# Side-chain swaps in a minibinder against a secreted protein

A histidine, with a ring that can both pack against side chains and form hydrogen bonds, stands out on a helical patch made mostly of valine, alanine and threonine. The patch belongs to the target, a secreted protein, possibly shown here as a single domain.

Target sequence: MGVAAPAASAVEAHREAKAASQTVDSLRPTADDVRDLVTRMRADGADENQIREFEQYAKQLDNPHQRHKRALGMGTIIRKLVVAGLRHGGSWAGKIVGKVSKKSGDFIARNGGKIADAIEDVEGWSETALTVAMVHAGVPTDIANDIAKAIMLIAL

Starting minibinder, 66 residues: SSREEADYILNTFLRILSSLQKNGDSDKDYIDAIIAYLEKIMDKFPPDDRKEFRKLIDVFKKYRDQ

Co-folded model of the target and the binder:
């Protein structure tokens, strides 16, 4: 009985850390996610330079020895993928929506372009900076905070 | 750090904004005091942090004027 209290806390902390790690891994874009995004970007007439950059990234993801700097949290390519996903939709956008409330996901479905425009100009991404940018663009505060949290989890 | 302090202040006023909106509160003198405070303290932060303060100030101005 006395042994259970500190051991239970350690087990709970370990389980929470493992769940968080698995959640972050499930938010990673796959090569197929990026190619789906590229297809949608082409259909929408998006910038060809960005399309080419994402195609090169998808090829890197196909390589089992790909090099990826997750220690810094936010790569330039991940920020661009988030913006493009919110703007153009698809399986990648579906992963983002899967990490917010239903209310926030419904908002993204109707307003993805507005959200993408708001966060694209933020130079230093943080939960606070993204929330302020979205609120400034007219996103309700609770929704903006929920979306900002999901985006920062993806960009670890 | 100054960024963590800026984030704390910005989040504090985001919560205040949410409360004002929820309650339908339009006390213009109170909102003006918030704007004046944010404008005054913004200068204590590096230029890179000031963009978020300016955006939040603009939000309070729009809320005041609605």
């Amino acid at each position: 009985m006395g042994v259970a209290a500190p051991a239970a806390s350690a087990v709970e902390a370990h389980r929470e850390a493992k769940a968080a790690s698995q959640t972050v891994d499930s938010l990673r874009p796959t090569a197929d996610d990026v190619r789906d995004l590229v297809t949608r970007m082409r259909a929408d007439g998006a910038d060809e330079n960005q399309i080419r950059e994402f195609e090169q990234y998808a090829k890197q993801l196909d390589n089992p020895h790909q090099r990826h700097k997750r220690a810094l949290g936010m790569g330039t390519i991940i920020r661009k993928l988030v913006v493009a996903g919110l703007r153009h939709g698809g399986s990648w956008a579906g992963k983002i929506v899967g990490k917010v409330s239903k209310k926030s996901g419904d908002f993204i479905a109707r307003n993805g372009g507005k959200i993408a425009d708001a966060i694209e100009d933020v130079e230093g991404w943080s939960e606070t900076a993204l929330t302020v940018a979205m609120v400034h663009a007219g996103v309700p505060t609770d929704i903006a905070n929920d979306i900002a949290k999901a985006i920062m989890l993806i960009a670890l | 750090s100054s960024r963590e302090e800026a984030d704390y202040i910005l989040n504090t006023f985001l919560r205040i904004l949410s409360s004002l909106q929820k309650n339908g509160d339009s006390d213009k003198d109170y909102i003006d005091a918030i704007i004046a405070y944010l404008e005054k303290i913004m200068d204590k932060f590096p230029p890179d942090d000031r963009k978020e303060f300016r955006k939040l100030i603009d939000v309070f101005k729009k809320y005041r004027d609605q």

All structures are models, and each swap's effect on binding is computed rather than measured. Every step alters the parent sequence, meaning the best binder so far.

## Step 1: E52A

Problem: What does E52A, in binder helix 3, do?

Solution: Predicted binding is essentially unchanged, and the parent sequence stays. Glu52 rests against target Ala129, whereas alanine only grazes target Val132. The glutamate's contact seems to bring little net benefit.

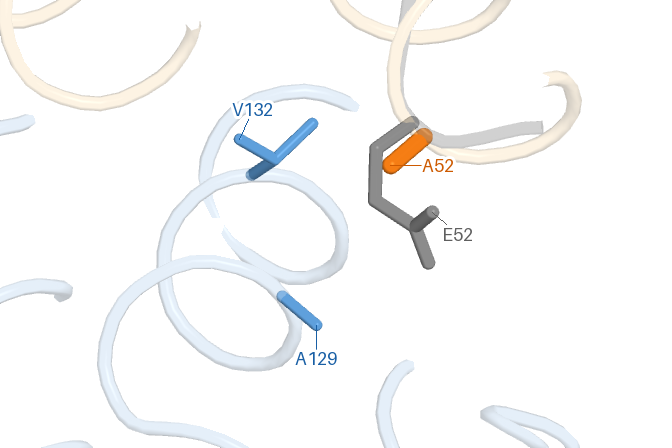
E52A beside target Ala129 and Val132, with the old side chain gray, the new one orange and target residues blue. Here and below, any dashes link polar atoms that lie close in one sampled model; the description keeps to bonds found in a majority of the models.

## Step 2: K62R

Problem: How does K62R, in helix 3, fare?

Solution: Predicted binding is improved, and the swap is kept. Lys62 hardly reaches target His136, but arginine hydrogen-bonds to that residue's backbone. Its longer side chain, tipped with several hydrogen-bond donors, probably bridges the gap more easily.

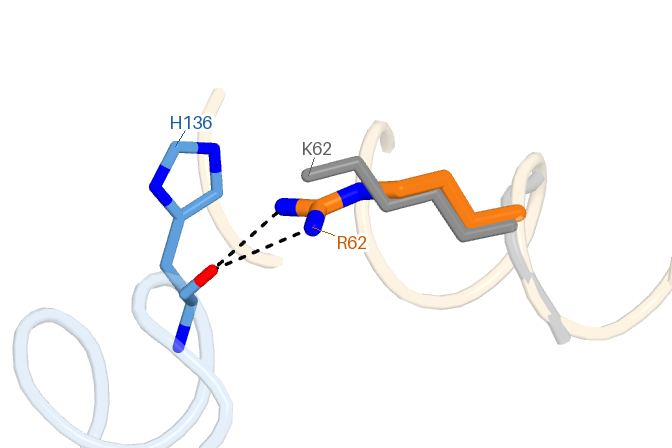
K62R with target His136.

## Step 3: D58N

Problem: What follows from D58N in helix 3?

Solution: Computed binding goes down, so Asp58 stays. Aspartate lies against target His136 and hydrogen-bonds to it, while the similarly sized asparagine only brushes it. A charged carboxylate may partner the histidine better than a neutral amide.

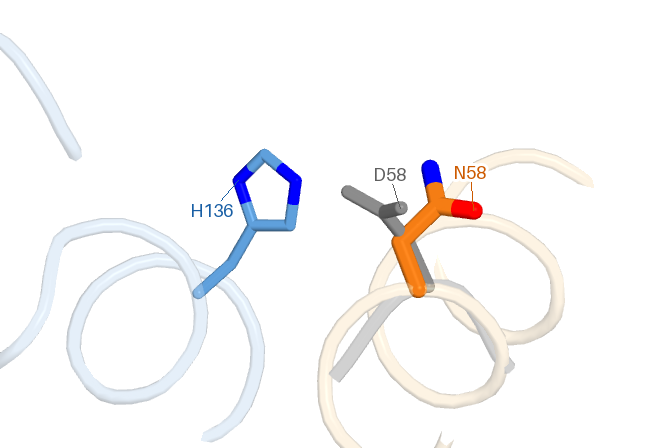
D58N with target His136.

## Step 4: K55V

Problem: What happens with K55V in helix 3?

Solution: Predicted binding is much weaker, and the swap is dropped. Lys55 lies against target Val132 and His136, and the valine variant cannot be placed reliably on the target. Lysine's long hydrocarbon stem plausibly provides packing that a short, branched side chain cannot.

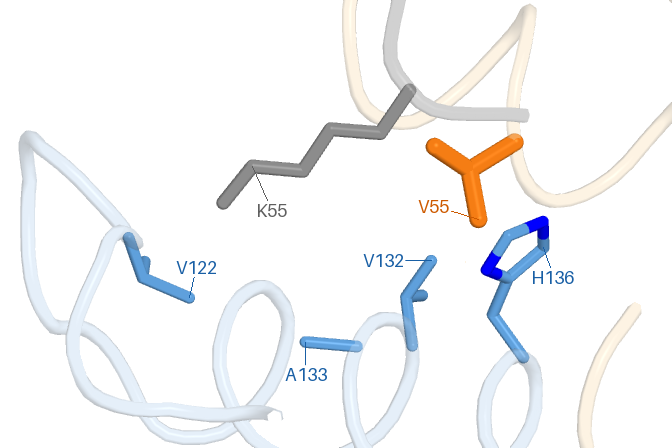
K55V among target Val122, Val132, Ala133 and His136.

## Step 5: D7S

Problem: What is the effect of D7S, in helix 1?

Solution: Computed binding holds about level, and the parent sequence keeps Asp7. Both aspartate and serine sit against target Thr128, suggesting that either small polar residue fits here.

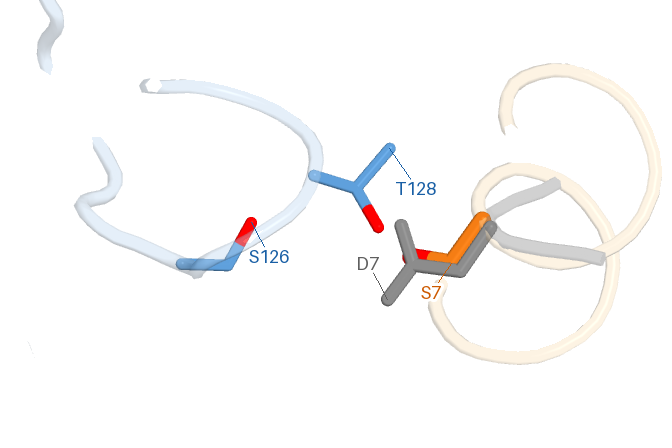
D7S near target Ser126 and Thr128.

## Step 6: L10Q/Q21N/K55Q

Problem: How does L10Q/Q21N/K55Q, spanning helices 1 and 3, compare?

Solution: It is a far poorer predicted binder, with no dependable bound arrangement, and is discarded. In the parent sequence, Leu10 meets target Thr128, Gln21 skims target Thr141, and Lys55 lies along target Val132 and His136. Polar amides at 10 and 55 may spoil nonpolar packing, but no single swap can be blamed.

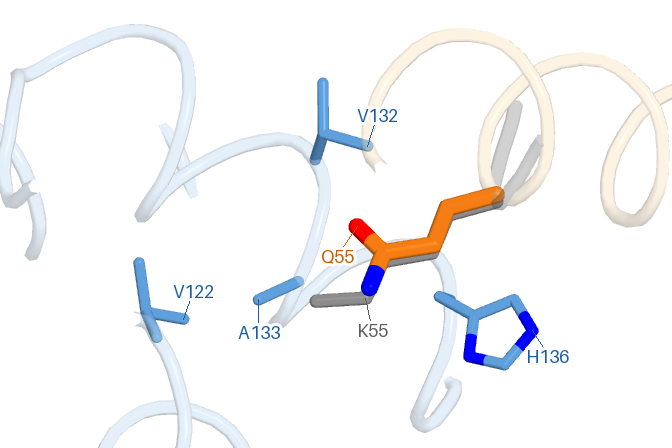
K55Q, laid onto the earlier design's pose, with target Val122, Val132, Ala133 and His136.

## Step 7: S18N/K55T/D58N

Problem: What comes of S18N/K55T/D58N, in the same two helices?

Solution: Predicted binding is greatly reduced, and none of the swaps is kept. Ser18 has only a glancing contact with target Thr141, while Lys55 and Asp58 both engage target His136. The variant's own contacts are uncertain. D58N is unfavorable alone, and threonine is branched like the valine tried at 55, so both may contribute.

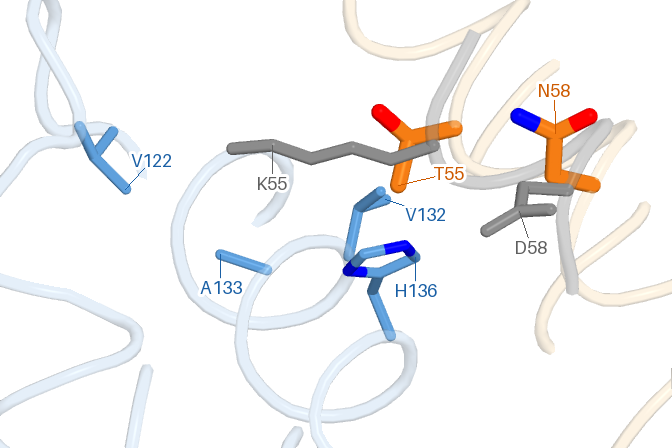
K55T/D58N with target Val122, Val132, Ala133 and His136.

## Step 8: V59F

Problem: How does the design respond to V59F in helix 3?

Solution: Computed binding goes down sharply, so Val59 remains. Valine nestles against target Val135 and His136, whereas phenylalanine yields no convincing model of the complex. The aromatic ring is probably too bulky for this space.

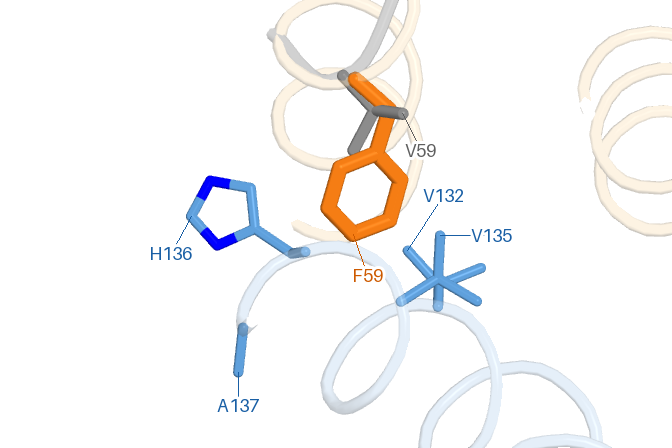
V59F, laid onto the earlier design's pose, with target Val132, Val135, His136 and Ala137.

## Step 9: V59I

Problem: What does V59I do at the same position?

Solution: Predicted binding is reduced, and valine stays. Isoleucine still meets target Val135 and His136, so the contacts alone do not explain the loss. Its extra carbon may crowd a snug fit.

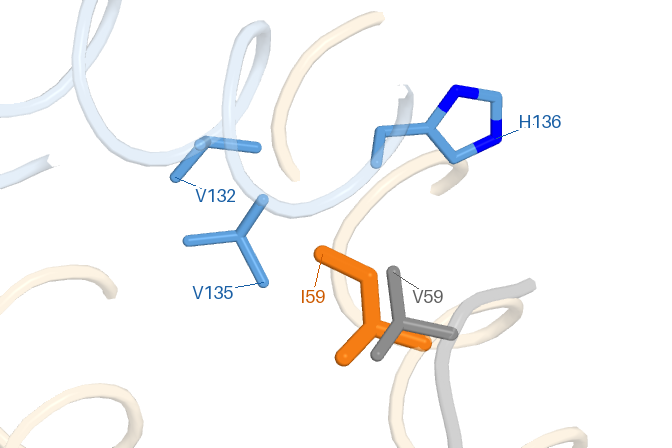
V59I against target Val132, Val135 and His136.

## Step 10: L14Q

Problem: What results from L14Q in helix 1?

Solution: The variant is a much poorer predicted binder and is set aside. Leu14 presses against target Thr131 and Val132, and with glutamine the binder has no well-defined placement. Burying a polar amide against these methyl-bearing side chains is likely to be costly.

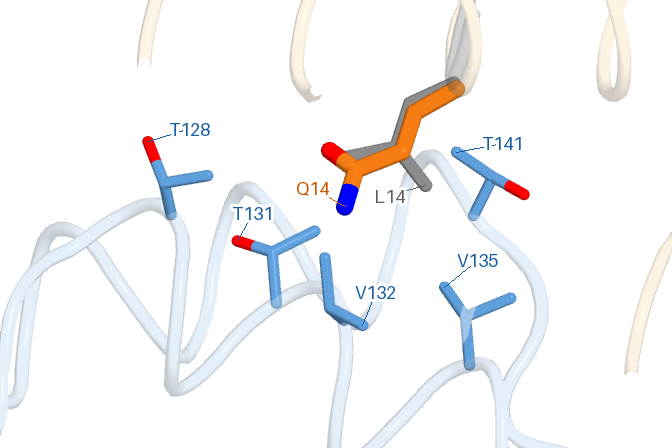
L14Q, laid onto the earlier design's pose, with target Thr128, Thr131, Val132, Val135 and Thr141.

## Step 11: V59L

Problem: How does V59L, in helix 3, turn out?

Solution: Predicted binding is far weaker, and the parent sequence stands. Valine's fit against target Val135 and His136 gives way to an uncertain complex. Leucine branches farther from the backbone than valine or isoleucine, so shape seems to matter here as well as size.

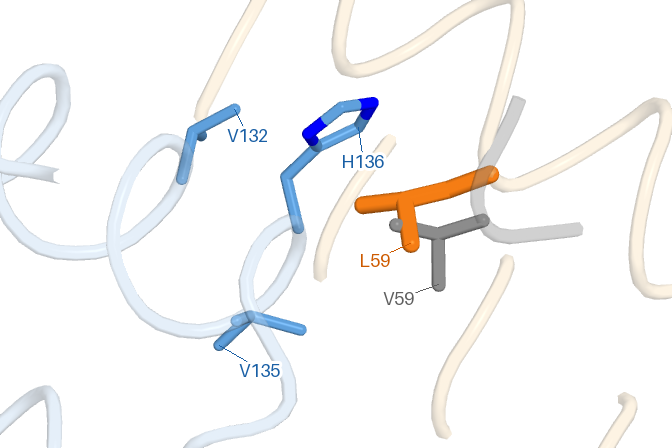
V59L with target Val132, Val135 and His136.

## Step 12: N11S/E39R/D48H

Problem: What does N11S/E39R/D48H, with swaps in helices 1, 2 and 3, do?

Solution: Computed binding goes up, and all three swaps are carried forward. Asn11 hydrogen-bonds and packs with target Thr128, which serine only grazes. Position 39 has no lasting target contact before or after. Asp48 sits near the like-charged target Glu123, while histidine touches it lightly without that negative charge. Relief of repulsion is a plausible cause, though no swap is tested alone.

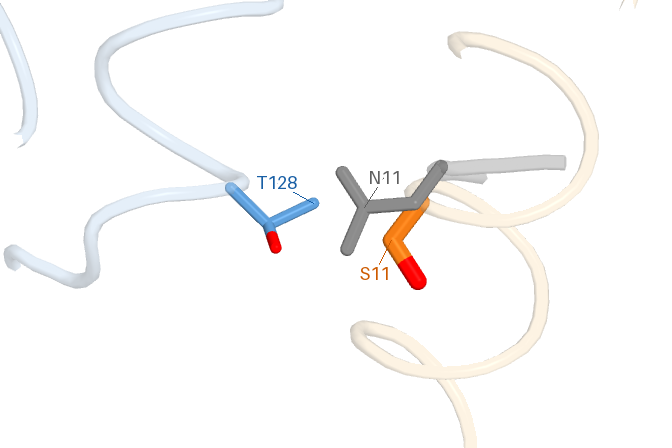
N11S beside target Thr128.

## Step 13: E52D

Problem: What is the outcome of E52D in helix 3?

Solution: Predicted binding is stronger, and Asp52 joins the parent sequence. Glu52 by now leans on target Ala129 and Val132. The shorter aspartate scarcely reaches them, while binder Lys55 gains packing against Val132. Shortening may let the lysine settle, but alanine brought no gain in an earlier background, so that explanation is incomplete.

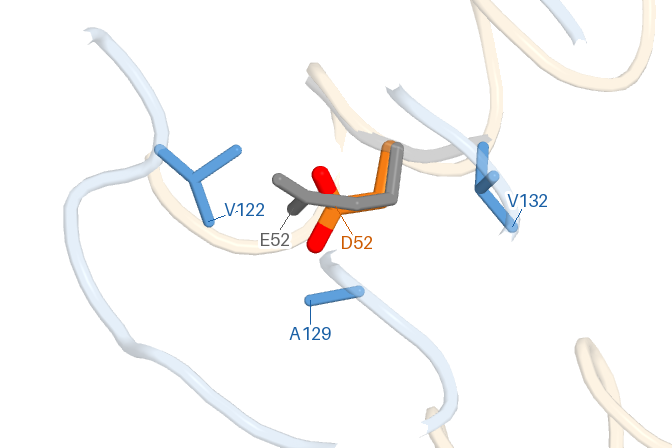
E52D near target Val122, Ala129 and Val132.

## Step 14: R62Y

Problem: How does R62Y, in helix 3, compare?

Solution: It is a poorer predicted binder, so Arg62 is retained. Arginine here hydrogen-bonds to both the backbone and the side chain of target His136, while tyrosine makes no persistent contact. The rigid ring presumably cannot follow arginine's flexible reach.

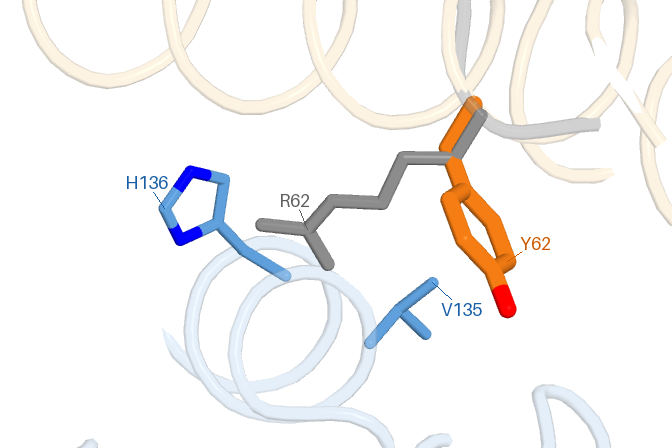
R62Y with target Val135 and His136.

## Step 15: D7H

Problem: What happens with D7H in helix 1?

Solution: Computed binding goes down steeply, and the swap is rejected. Asp7 now hydrogen-bonds to target Ser126 as well as resting on target Thr128, and histidine keeps only the packing. Since serine was tolerated earlier, the ring's bulk or the lost bond is a likelier cause than the lost charge.

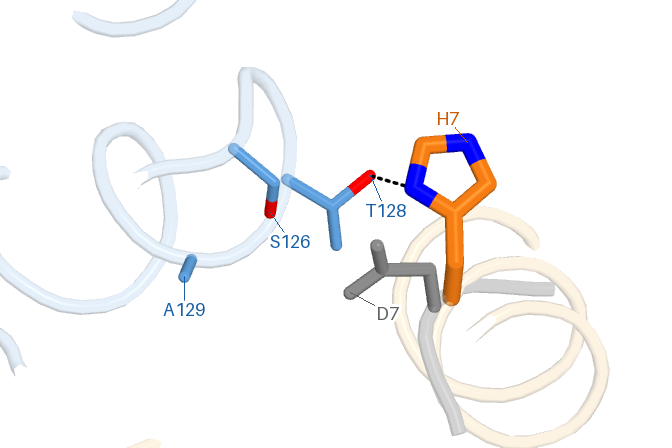
D7H near target Ser126, Thr128 and Ala129.

## Step 16: D58E

Problem: What follows from D58E in helix 3?

Solution: Predicted binding is about the same, and Asp58 stays. Glutamate preserves both the hydrogen bond and the packing with target His136. Set beside D58N, this suggests that the carboxylate matters more than its exact reach.

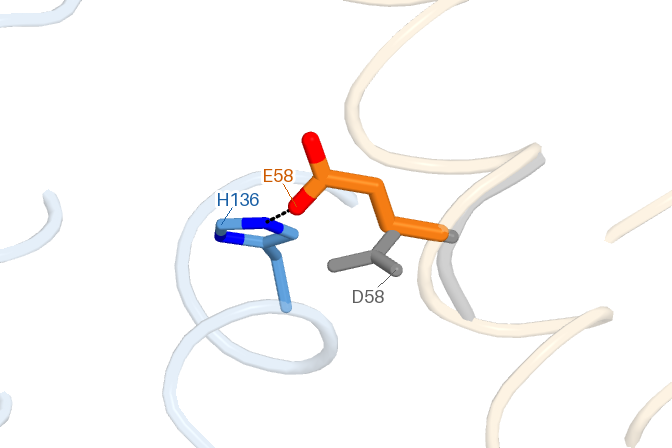
D58E with target His136.

## Step 17: Y63L

Problem: What is the effect of Y63L in helix 3?

Solution: Predicted binding is effectively unchanged, and Tyr63 remains. Neither side chain keeps up contact with the target, which probably explains the indifference.

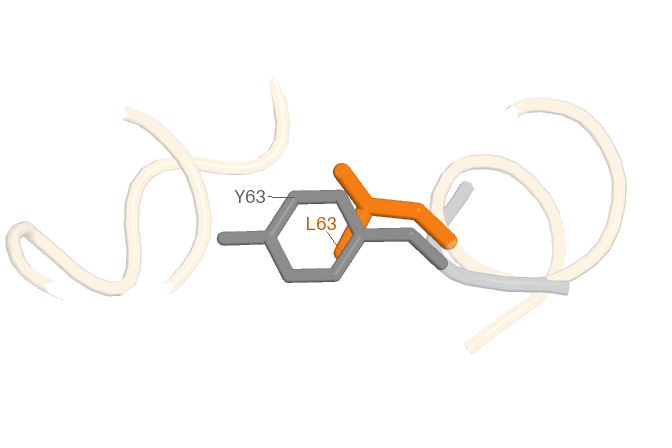
Y63L, with no target residue close enough to be drawn.

## The resulting design

The best design is the one from step 13. It carries N11S/E39R/D48H/E52D/K62R and is a far better predicted binder than the start, with a confidently modelled interface.

Final sequence: SSREEADYILSTFLRILSSLQKNGDSDKDYIDAIIAYLRKIMDKFPPHDRKDFRKLIDVFKRYRDQ

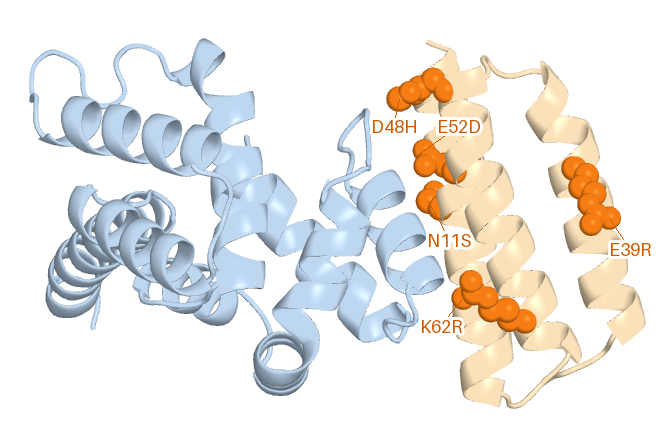
The whole final complex, with the target pale blue, the binder pale orange and side chains that differ from the start as orange spheres.

## What does this target want from a binder?

The predictions favor a binder that surrounds target His136 from helix 3. That means a long lysine at 55, also covering target Val132, and a compact valine at 59, also meeting target Val135. Hydrogen bonds to the histidine come from a carboxylate at 58, either aspartate or glutamate, and an arginine at 62.

On helix 1, they favor a hydrophobic leucine at 14 against target Thr131 and Val132, and a small polar residue at 7. The final model also has binder Leu10 against target Thr128, binder Gln21 hydrogen-bonded to target Thr141, and binder Lys51 in a salt bridge with target Glu123, though none is tested alone. Aspartate is preferred to glutamate at 52, and removing the negative charge at 48 may help.

The swaps to avoid, by these predictions, are those that enlarge Val59, put a short branched residue at 55, bring an amide to 14 or 58, or place a bulky ring at 7 or 62.